# Substitutions in a minibinder against a Penicillium velvet domain-containing protein

Target, a velvet domain-containing protein from Penicillium: MSSGIATAKLAEEKPRNTSYGPTISIVSGVPSQVWRGEPIAITVKVVFSNSEKIHPDTHFALNISLRDSQDHKYVNGLHGPLTTCLESFMNDIGQSTGVFKSIAIHKVGCFRLRVLLAASSWSQTTVKARADSDVIEVIECKNVVRPTLPLF

Starting binder: QNTPRNILATLVNVPPEQAALAKLKQKKQTVTVDADDDDDDEIEAPVSYEYDPASGRYKKFVTLQ

Co-folded model of the target and the binder:
Amino acid sequence: MSSGIATAKLAEEKPRNTSYGPTISIVSGVPSQVWRGEPIAITVKVVFSNSEKIHPDTHFALNISLRDSQDHKYVNGLHGPLTTCLESFMNDIGQSTGVFKSIAIHKVGCFRLRVLLAASSWSQTTVKARADSDVIEVIECKNVVRPTLPLF
Amino acid sequence: QNTPRNILATLVNVPPEQAALAKLKQKKQTVTVDADDDDDDEIEAPVSYEYDPASGRYKKFVTLQ
């Protein structure tokens, strides 16, 4: 076994910081366990890189989808407002926040939420960033009590 | 029957000549995936447009993976 010679490749950059595109992260709202159909709210932070050039005809939006926890394939069953537009902070060198309110998973199992940041114009769409949540276990409520409305 | 897919819905400005022409009838559009550090990936994605009177703009629907 030849020992490695100390000609170190100091130019090996593991971080992907040479990509100056925007980044996203899911900062709150992802449960580890939730009832099927229970509303949740997801907060996503968007950080645009310094001097991000944004064409006036380009609109940024967040998309959220449901994924199988193991193979990451699309799963039908996420309900609610699945797109959030980000027009107000497109040209700032700063942070923006998107919120998905009142979304719900209507399928029992183990899933992840996937958030995409897309830049869209009439002729072009580019997915700029992606973030997946930790696993969410969705369970069926075994003692669902039907609401009893007050009778007068 | 295809499984329902992930739909991205955005409001976009459409140049007047494009709105008057059949170009809004295109069924597919190249989507660039620029989220990785590698070369950009391109996929052909179903696309459609629907006029939104409330905003005075078109709503663009793109089927994502």
């Amino acid at each position: 076994m030849s020992s490695g010679i100390a000609t170190a490749k100091l130019a090996e950059e593991k971080p992907r910081n040479t990509s100056y595109g925007p980044t996203i992260s899911i900062v709150s709202g992802v449960p580890s366990q939730v009832w099927r159909g229970e509303p949740i709210a997801i907060t996503v932070k968007v950080v645009f890189s310094n001097s991000e050039k944004i064409h006036p005809d380009t609109h940024f939006a967040l998309n959220i989808s449901l994924r199988d926890s193991q193979d990451h394939k699309y799963v039908n069953g996420l309900h609610g407002p699945l797109t959030t537009c980000l027009e107000s902070f497109m040209n700032d060198i700063g942070q923006s926040t998107g919120v998905f309110k009142s979304i719900a998973i209507h399928k029992v199992g183990c899933f992840r939420l996937r958030v995409l940041l897309a830049a869209s114009s009439w002729s072009q769409t580019t997915v700029k960033a992606r973030a997946d949540s930790d696993v969410i276990e969705v369970i069926e409520c075994k003692n669902v009590v039907r609401p009893t409305l007050p009778l007068f | 029957q295809n499984t329902p897919r992930n739909i991205l819905a955005t409001l976009v400005n459409v140049p007047p000549e494009q709105a008057a022409l059949a170009k809004l009838k295109q069924k597919k559009q190249t989507v660039t995936v620029d989220a990785d550090d590698d070369d950009d990936d391109e996929i052909e994605a179903p696309v459609s447009y629907e006029y939104d009177p409330a905003s005075g703009r078109y709503k663009k629907f793109v089927t994502l993976q």

All structures and binding outcomes described here were computed, not measured.

Variant 1. The binder with Ala9 to Tyr and Asp38 to Lys kept about the same predicted affinity as the template (the best design so far, here the starting one). Ala9, in the binder's first strand, had only grazed target Thr83, whereas the larger tyrosine packed against Thr83 and Cys85. Loop position 38 made no lasting target contact with either charge. Elsewhere, binder Leu11 gained a backbone hydrogen bond to target His59, while binder Ile7 and Gln29 lost hydrogen bonds to target Asn63 and Ser123, respectively. Gains and losses may have cancelled, and neither substitution was kept.

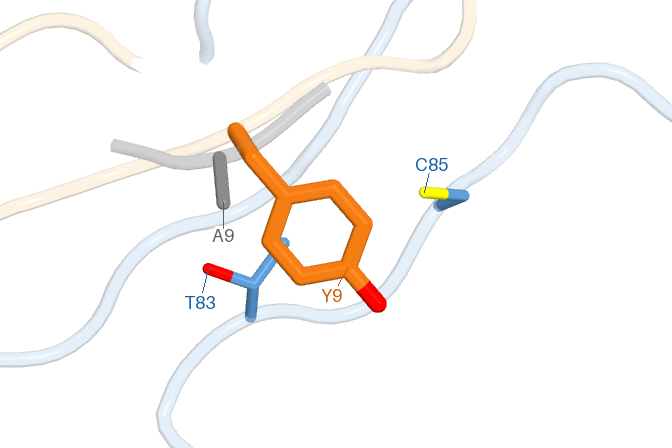
Binder Ala9 to Tyr beside target Thr83 and Cys85, with the old side chain in gray, the new one in orange and target residues in blue. Each close-up shows one of several predicted models, with close polar atoms joined by dashes; the text goes by what most predictions agree on, which may be fewer bonds.

Variant 2. With Ala9 to Gln and Lys60 to Tyr, predicted target engagement fell far below the template's. Lys60, in the binder's fourth strand, had hydrogen-bonded to target Thr125 and to the backbone of Ser121 and Gln124. Tyrosine kept the Thr125 bond and packed against target Ser120, but lost the backbone bonds. A flexible lysine can donate to several carbonyls at once, which a tyrosine hydroxyl cannot. That loss was a likely cause, although Gln9, which made a backbone hydrogen bond to target Thr83, may have contributed. The template was unchanged.

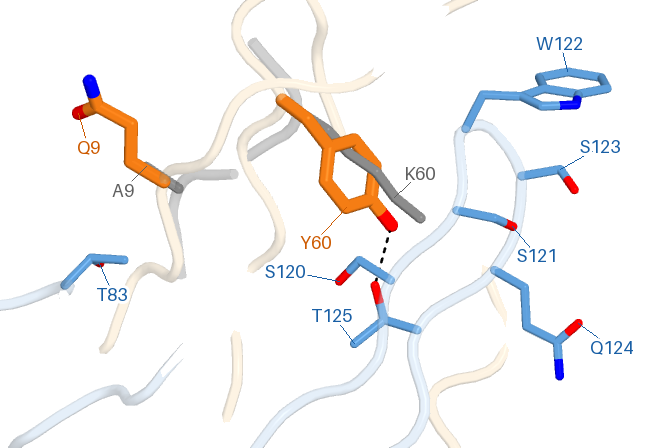
Binder Lys60 to Tyr and Ala9 to Gln, with target Thr83 and Ser120 through Thr125.

Variant 3. The main finding for Lys60 to His and Leu64 to Met was a much weaker predicted interaction. The variant could not be placed reliably on the target, so its contacts were unknown. Histidine is shorter than lysine and mostly uncharged, and probably could not reproduce the bonds to target Ser121, Gln124 and Thr125. Binder Leu64, a loop residue, had only brushed target Asn63 and Leu116, making it the less likely cause. Both substitutions were dropped.

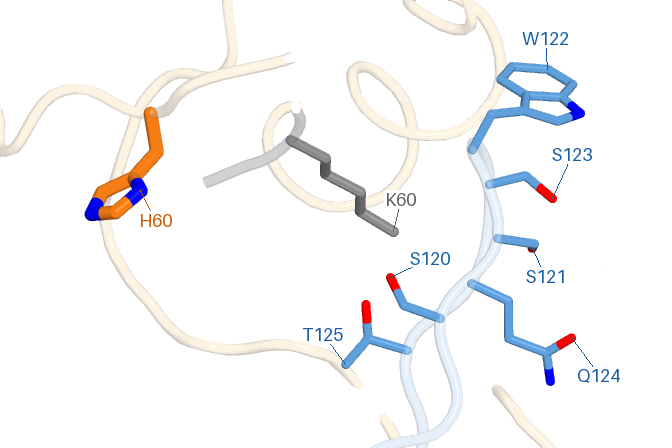
Binder Lys60 to His, laid onto the template's pose, with target Ser120 through Thr125.

Variant 4. Introducing Val33 to Ile and Ala35 to Leu left a far weaker predicted binder, with no dependable model of the complex. In the template, second-strand Val33 lightly touched target Val127. Ala35, in the following loop, paired its backbone with Val127 and packed against target Ala129. Backbone pairing needs the chains to lie close together, so added bulk at either position may have crowded this stretch. Neither substitution was carried forward.

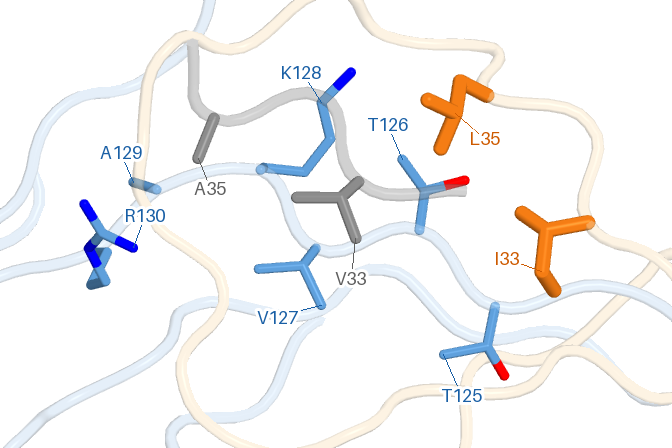
Binder Ala35 to Leu and Val33 to Ile, laid onto the template's pose, with target Thr125 through Arg130.

Variant 5. The predicted effect of Arg5 to Tyr and Gln29 to Lys on binding was strongly negative, and the template stood. Binder Arg5, in a loop, had made only glancing contact with target Tyr74. Gln29, in the binder's second strand, had hydrogen-bonded to the backbone of target Ser123 and packed against Ser123 and Gln124. A longer, positively charged side chain may have fitted that site poorly, but the variant's position was too uncertain to show this or to separate the substitutions.

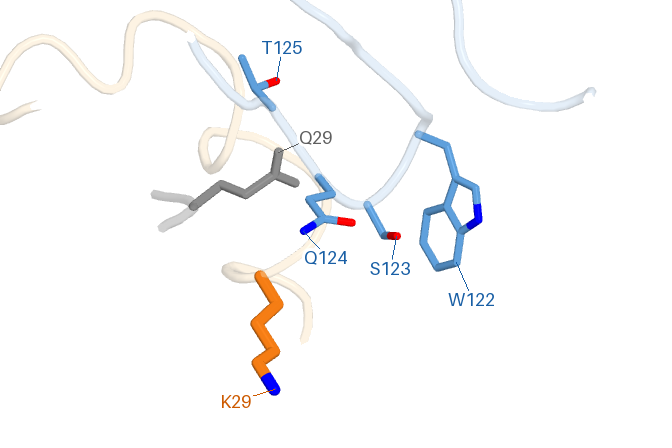
Binder Gln29 to Lys, laid onto the template's pose, with target Trp122 through Thr125.

Variant 6. For the binder carrying Arg5 to Trp and Asp34 to Phe, modelled association was disfavored relative to the template. Trp5 gained a backbone hydrogen bond to target Tyr74. At loop position 34, phenylalanine preserved the backbone pairing with target Val127 and packed against Thr126 and Lys128, but gave up the aspartate's salt bridge to Lys128. Binder Pro4 also lost its packing with target Asn76, and binder Ala35 its backbone bond with Val127. The new packing may not have repaid the missing charge pair, although Trp5 could have shared the blame. Neither was kept.

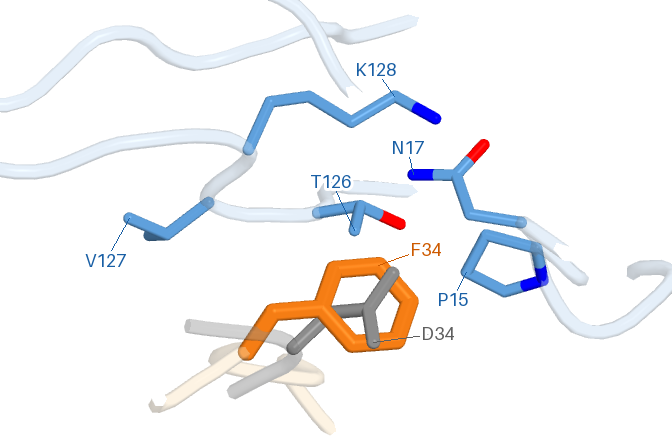
Binder Asp34 to Phe, with the template laid onto the variant's pose, near target Thr126, Val127 and Lys128.

Variant 7. The Asn6 to His and Ala9 to Ser variant lost much of its predicted affinity and was set aside. No trustworthy bound arrangement emerged. Asn6, in the binder's first strand, had hydrogen-bonded to target Asn63 while resting against Ser65 and Tyr74, and a histidine ring may not have matched the small amide's geometry. Ala9 had hardly reached target Thr83, but an effect of the serine could not be excluded.

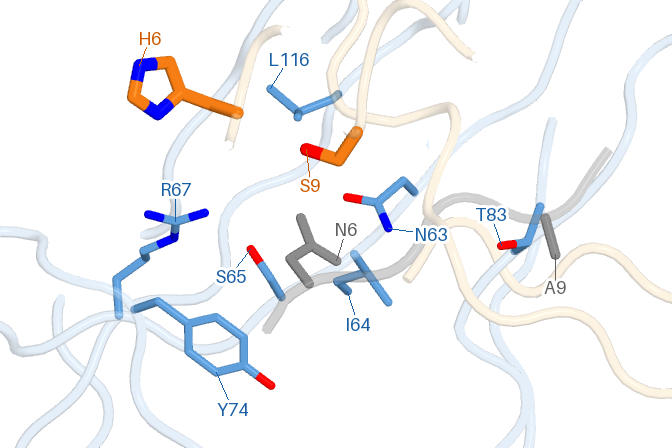
Binder Asn6 to His and Ala9 to Ser, laid onto the template's pose, near target Asn63, Ser65, Tyr74 and Thr83.

Variant 8. With Asn6 to Met and Asn13 to Tyr, computed target engagement was greatly reduced. Met6 packed against target Ser65 and Leu116 but lacked the hydrogen bond to Asn63, and binder Pro4 lost its packing with target Asn76. Loop position 13 only skimmed target His59 and Trp122, before and after. New contacts from binder Ile7, Leu8 and Thr10 did not compensate, suggesting that the polar bond at position 6 mattered more than added packing. The template was retained.

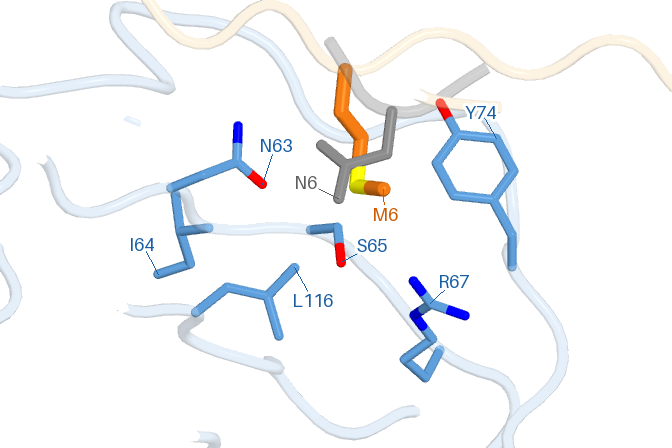
Binder Asn6 to Met, near target Asn63, Ser65, Tyr74 and Leu116.

Variant 9. The thing to know about Thr10 to Met and Asn13 to Val was that they sharply weakened the predicted interaction. Thr10, in the binder's first strand, had both packed against target Ser120 and hydrogen-bonded to it. Methionine is longer and has no hydroxyl, so it plausibly disturbed that close fit, while valine may have suited the loop at position 13 poorly. Without a reliable model of the complex, neither idea could be checked. Both substitutions were discarded.

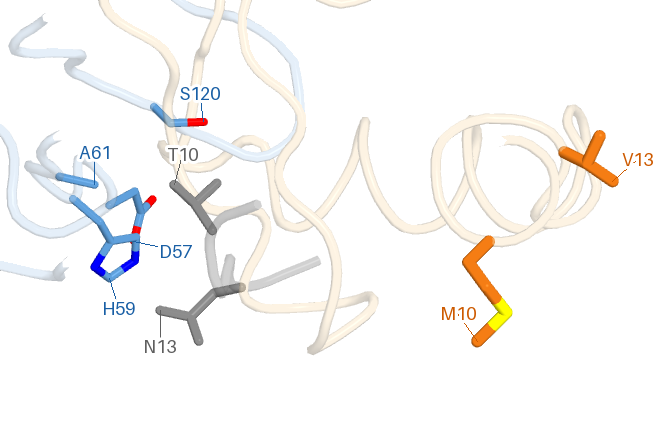
Binder Thr10 to Met and Asn13 to Val, laid onto the template's pose, with target Asp57, His59, Ala61 and Ser120.

Variant 10. Introducing Ala22 to Val and Asp34 to Glu gave a stronger predicted binder. Glu34 kept the backbone pairing with target Val127 and the salt bridge to Lys128, and its longer side chain also packed against Thr126 and Lys128. It thus combined the packing seen with phenylalanine and the charge of aspartate. In the binder's helix, Val22 just reached target Trp122, where alanine had made no lasting contact. Binder Gln29 gained a hydrogen bond to the Trp122 backbone, while binder Ala35 lost its bond with Val127. Either substitution could have supplied the gain, and this variant became the template.

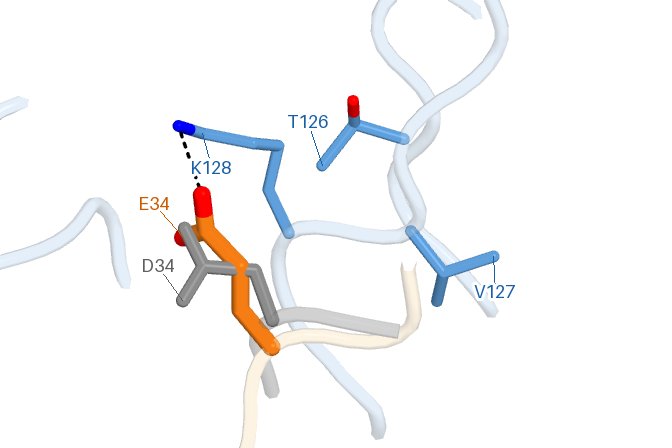
Binder Asp34 to Glu, with target Thr126, Val127 and Lys128.

Variant 11. The computed effect of Ala9 to Arg and Val14 to Ala on binding was severely negative, and the binder's placement became uncertain. Ala9 had only grazed target Thr83, and the binder's loop residue Val14 had only grazed target Trp122. These faint contacts did not explain so large a loss. Neither substitution was kept.

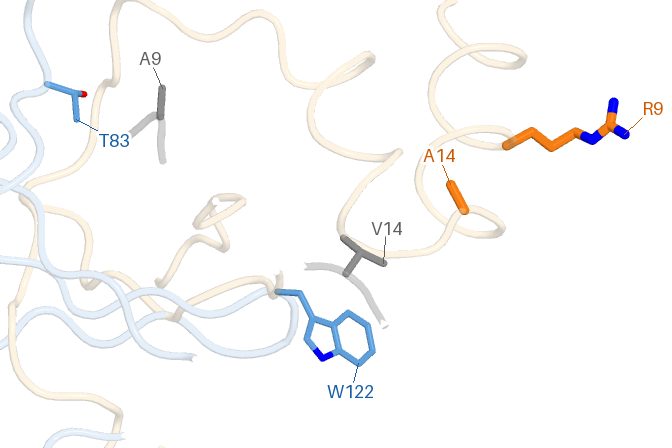
Binder Val14 to Ala and Ala9 to Arg, laid onto the template's pose, with target Thr83 and Trp122.

Variant 12. For the binder carrying Pro4 to Trp and Val12 to Tyr, predicted association was heavily disfavored, with no well-defined complex. Pro4, in the binder's opening loop, had rested against target Asn76, and first-strand Val12 had packed against target His59, Ser121 and Trp122. Both substitutions put a large aromatic ring where a compact residue had fitted, so either could have caused crowding. The template remained in place.

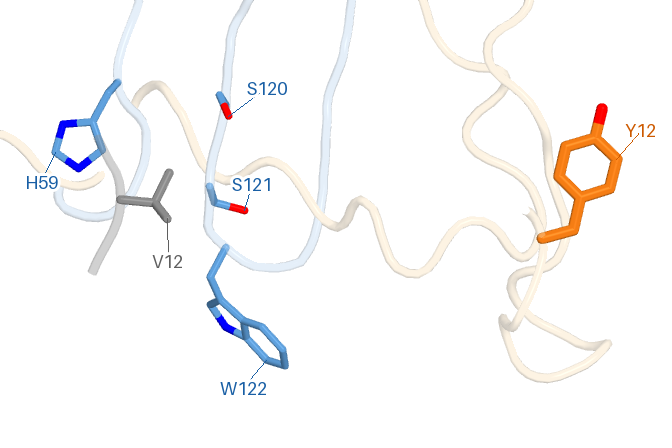
Binder Val12 to Tyr, laid onto the template's pose, with target His59, Ser120, Ser121 and Trp122.

Variant 13. The Val12 to Tyr and Asp38 to Gln variant suffered a large loss of predicted affinity and was not adopted. Its contacts could not be modelled reliably. Binder Asp38 had no persistent target contact, and its replacement had been tolerated in variant 1. Together with variant 12, this pointed to Tyr12, probably too large for the space beside target His59, Ser121 and Trp122.

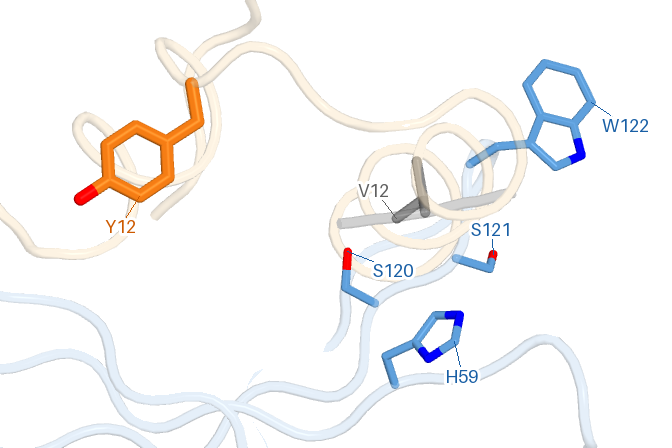
Target His59 and Ser120 through Trp122 around binder Val12 to Tyr, laid onto the template's pose.

Variant 14. With Asn13 to Asp and Gln18 to Asn, modelled target engagement was comparable to the template's. Asp13 turned a marginal contact with target His59 into a hydrogen bond, a natural pairing for a carboxylate and an imidazole. In the binder's helix, the shorter Asn18 still packed against target Trp122. The new bond may have been worth little in competition with water, or been offset by the change at position 18. Neither substitution was carried forward.

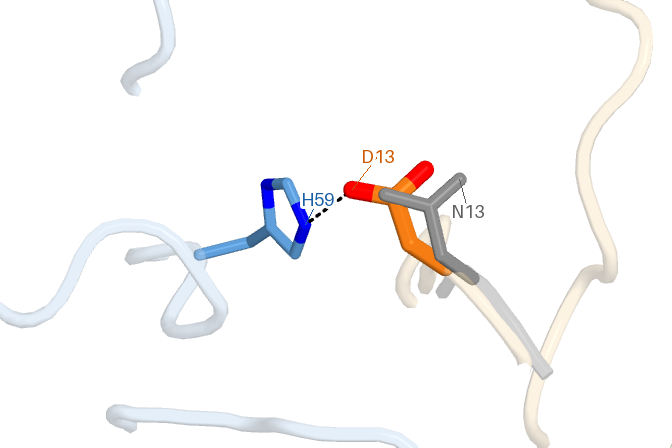
Binder Asn13 to Asp, with target His59.

Variant 15. The result of Pro4 to Val and Ala9 to Ser was a weaker predicted interaction. Proline had packed against target Asn76, whereas valine only brushed Tyr74 and Asn76. Ser9 remained peripheral, near target Thr83 and Cys85. Binder Gln29 also lost its bond to the backbone of target Trp122 and its packing with Ser123 and Gln124. The rigid proline ring may have helped hold the opening loop against the target, but Ser9, also present in variant 7, could have been responsible. The template did not change.

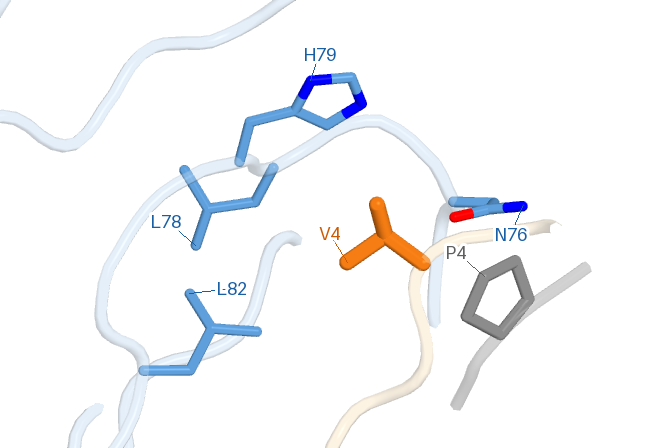
Binder Pro4 to Val, with the template laid onto the variant's pose, near target Asn76, Leu78, His79 and Leu82.

Variant 16. Introducing Gln29 to Glu and Ile43 to Tyr left a stronger predicted binder. Glu29 gave up the glutamine's bonds to the backbone of target Trp122 and Ser123, along with its packing against Ser123. It kept the packing against target Gln124 and the hydrogen bond to Thr125, and added a bond to the Thr125 backbone. A carboxylate accepts hydrogen bonds well, which may have suited the threonine's hydroxyl and backbone NH. Position 43, in the binder's third strand, made no lasting target contact before or after, although an indirect contribution remained possible. Both substitutions were kept.

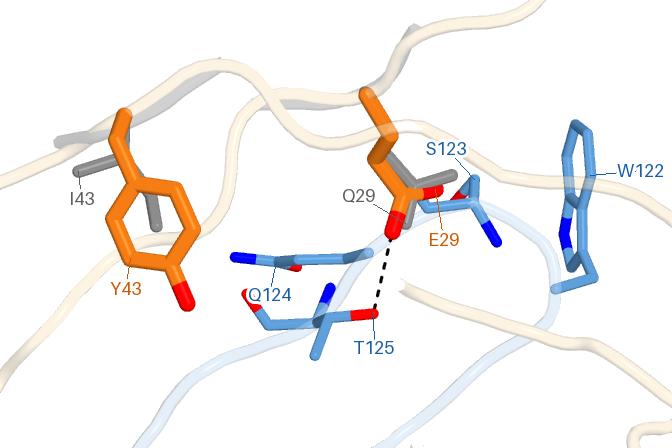
Binder Gln29 to Glu and Ile43 to Tyr, with target Trp122 through Thr125.

The best design overall was variant 16, which carried Ala22 to Val, Gln29 to Glu, Asp34 to Glu and Ile43 to Tyr. It was predicted to bind far better than the starting design, and its interface was modelled with confidence.

Final binder: QNTPRNILATLVNVPPEQAALVKLKQKKETVTVEADDDDDDEYEAPVSYEYDPASGRYKKFVTLQ

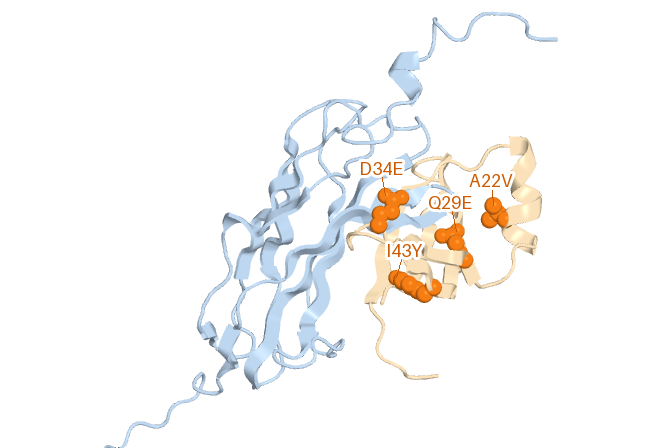
The whole final complex, with the target in pale blue, the binder in pale orange and side chains that differ from the start as orange spheres.

The predictions favored a binder that gripped the target from Ser120 to Arg130. In the final model, binder Thr32, Glu34 and Ala35 paired with the target backbone along Thr125 to Val127, while binder Glu34 and Asp36 formed salt bridges with target Lys128 and Arg130, respectively. Binder Val12, Pro15, Gln18 and Val22 gathered around target Trp122. The favored polar side chains on the binder were asparagine at 6 for target Asn63, threonine at 10 for Ser120, glutamate at 29 for Thr125, and lysine at 60 for the backbone of Ser121 and Gln124.

The predictions also favored keeping binder Pro4, compact residues at 12, 33 and 35, and an acid at 34. They argued most consistently against tyrosine at 12 and against replacing Asn6 or Lys60, and more tentatively against methionine at 10, lysine at 29 and phenylalanine at 34. Because every variant carried two substitutions, each preference at a single position remained an inference.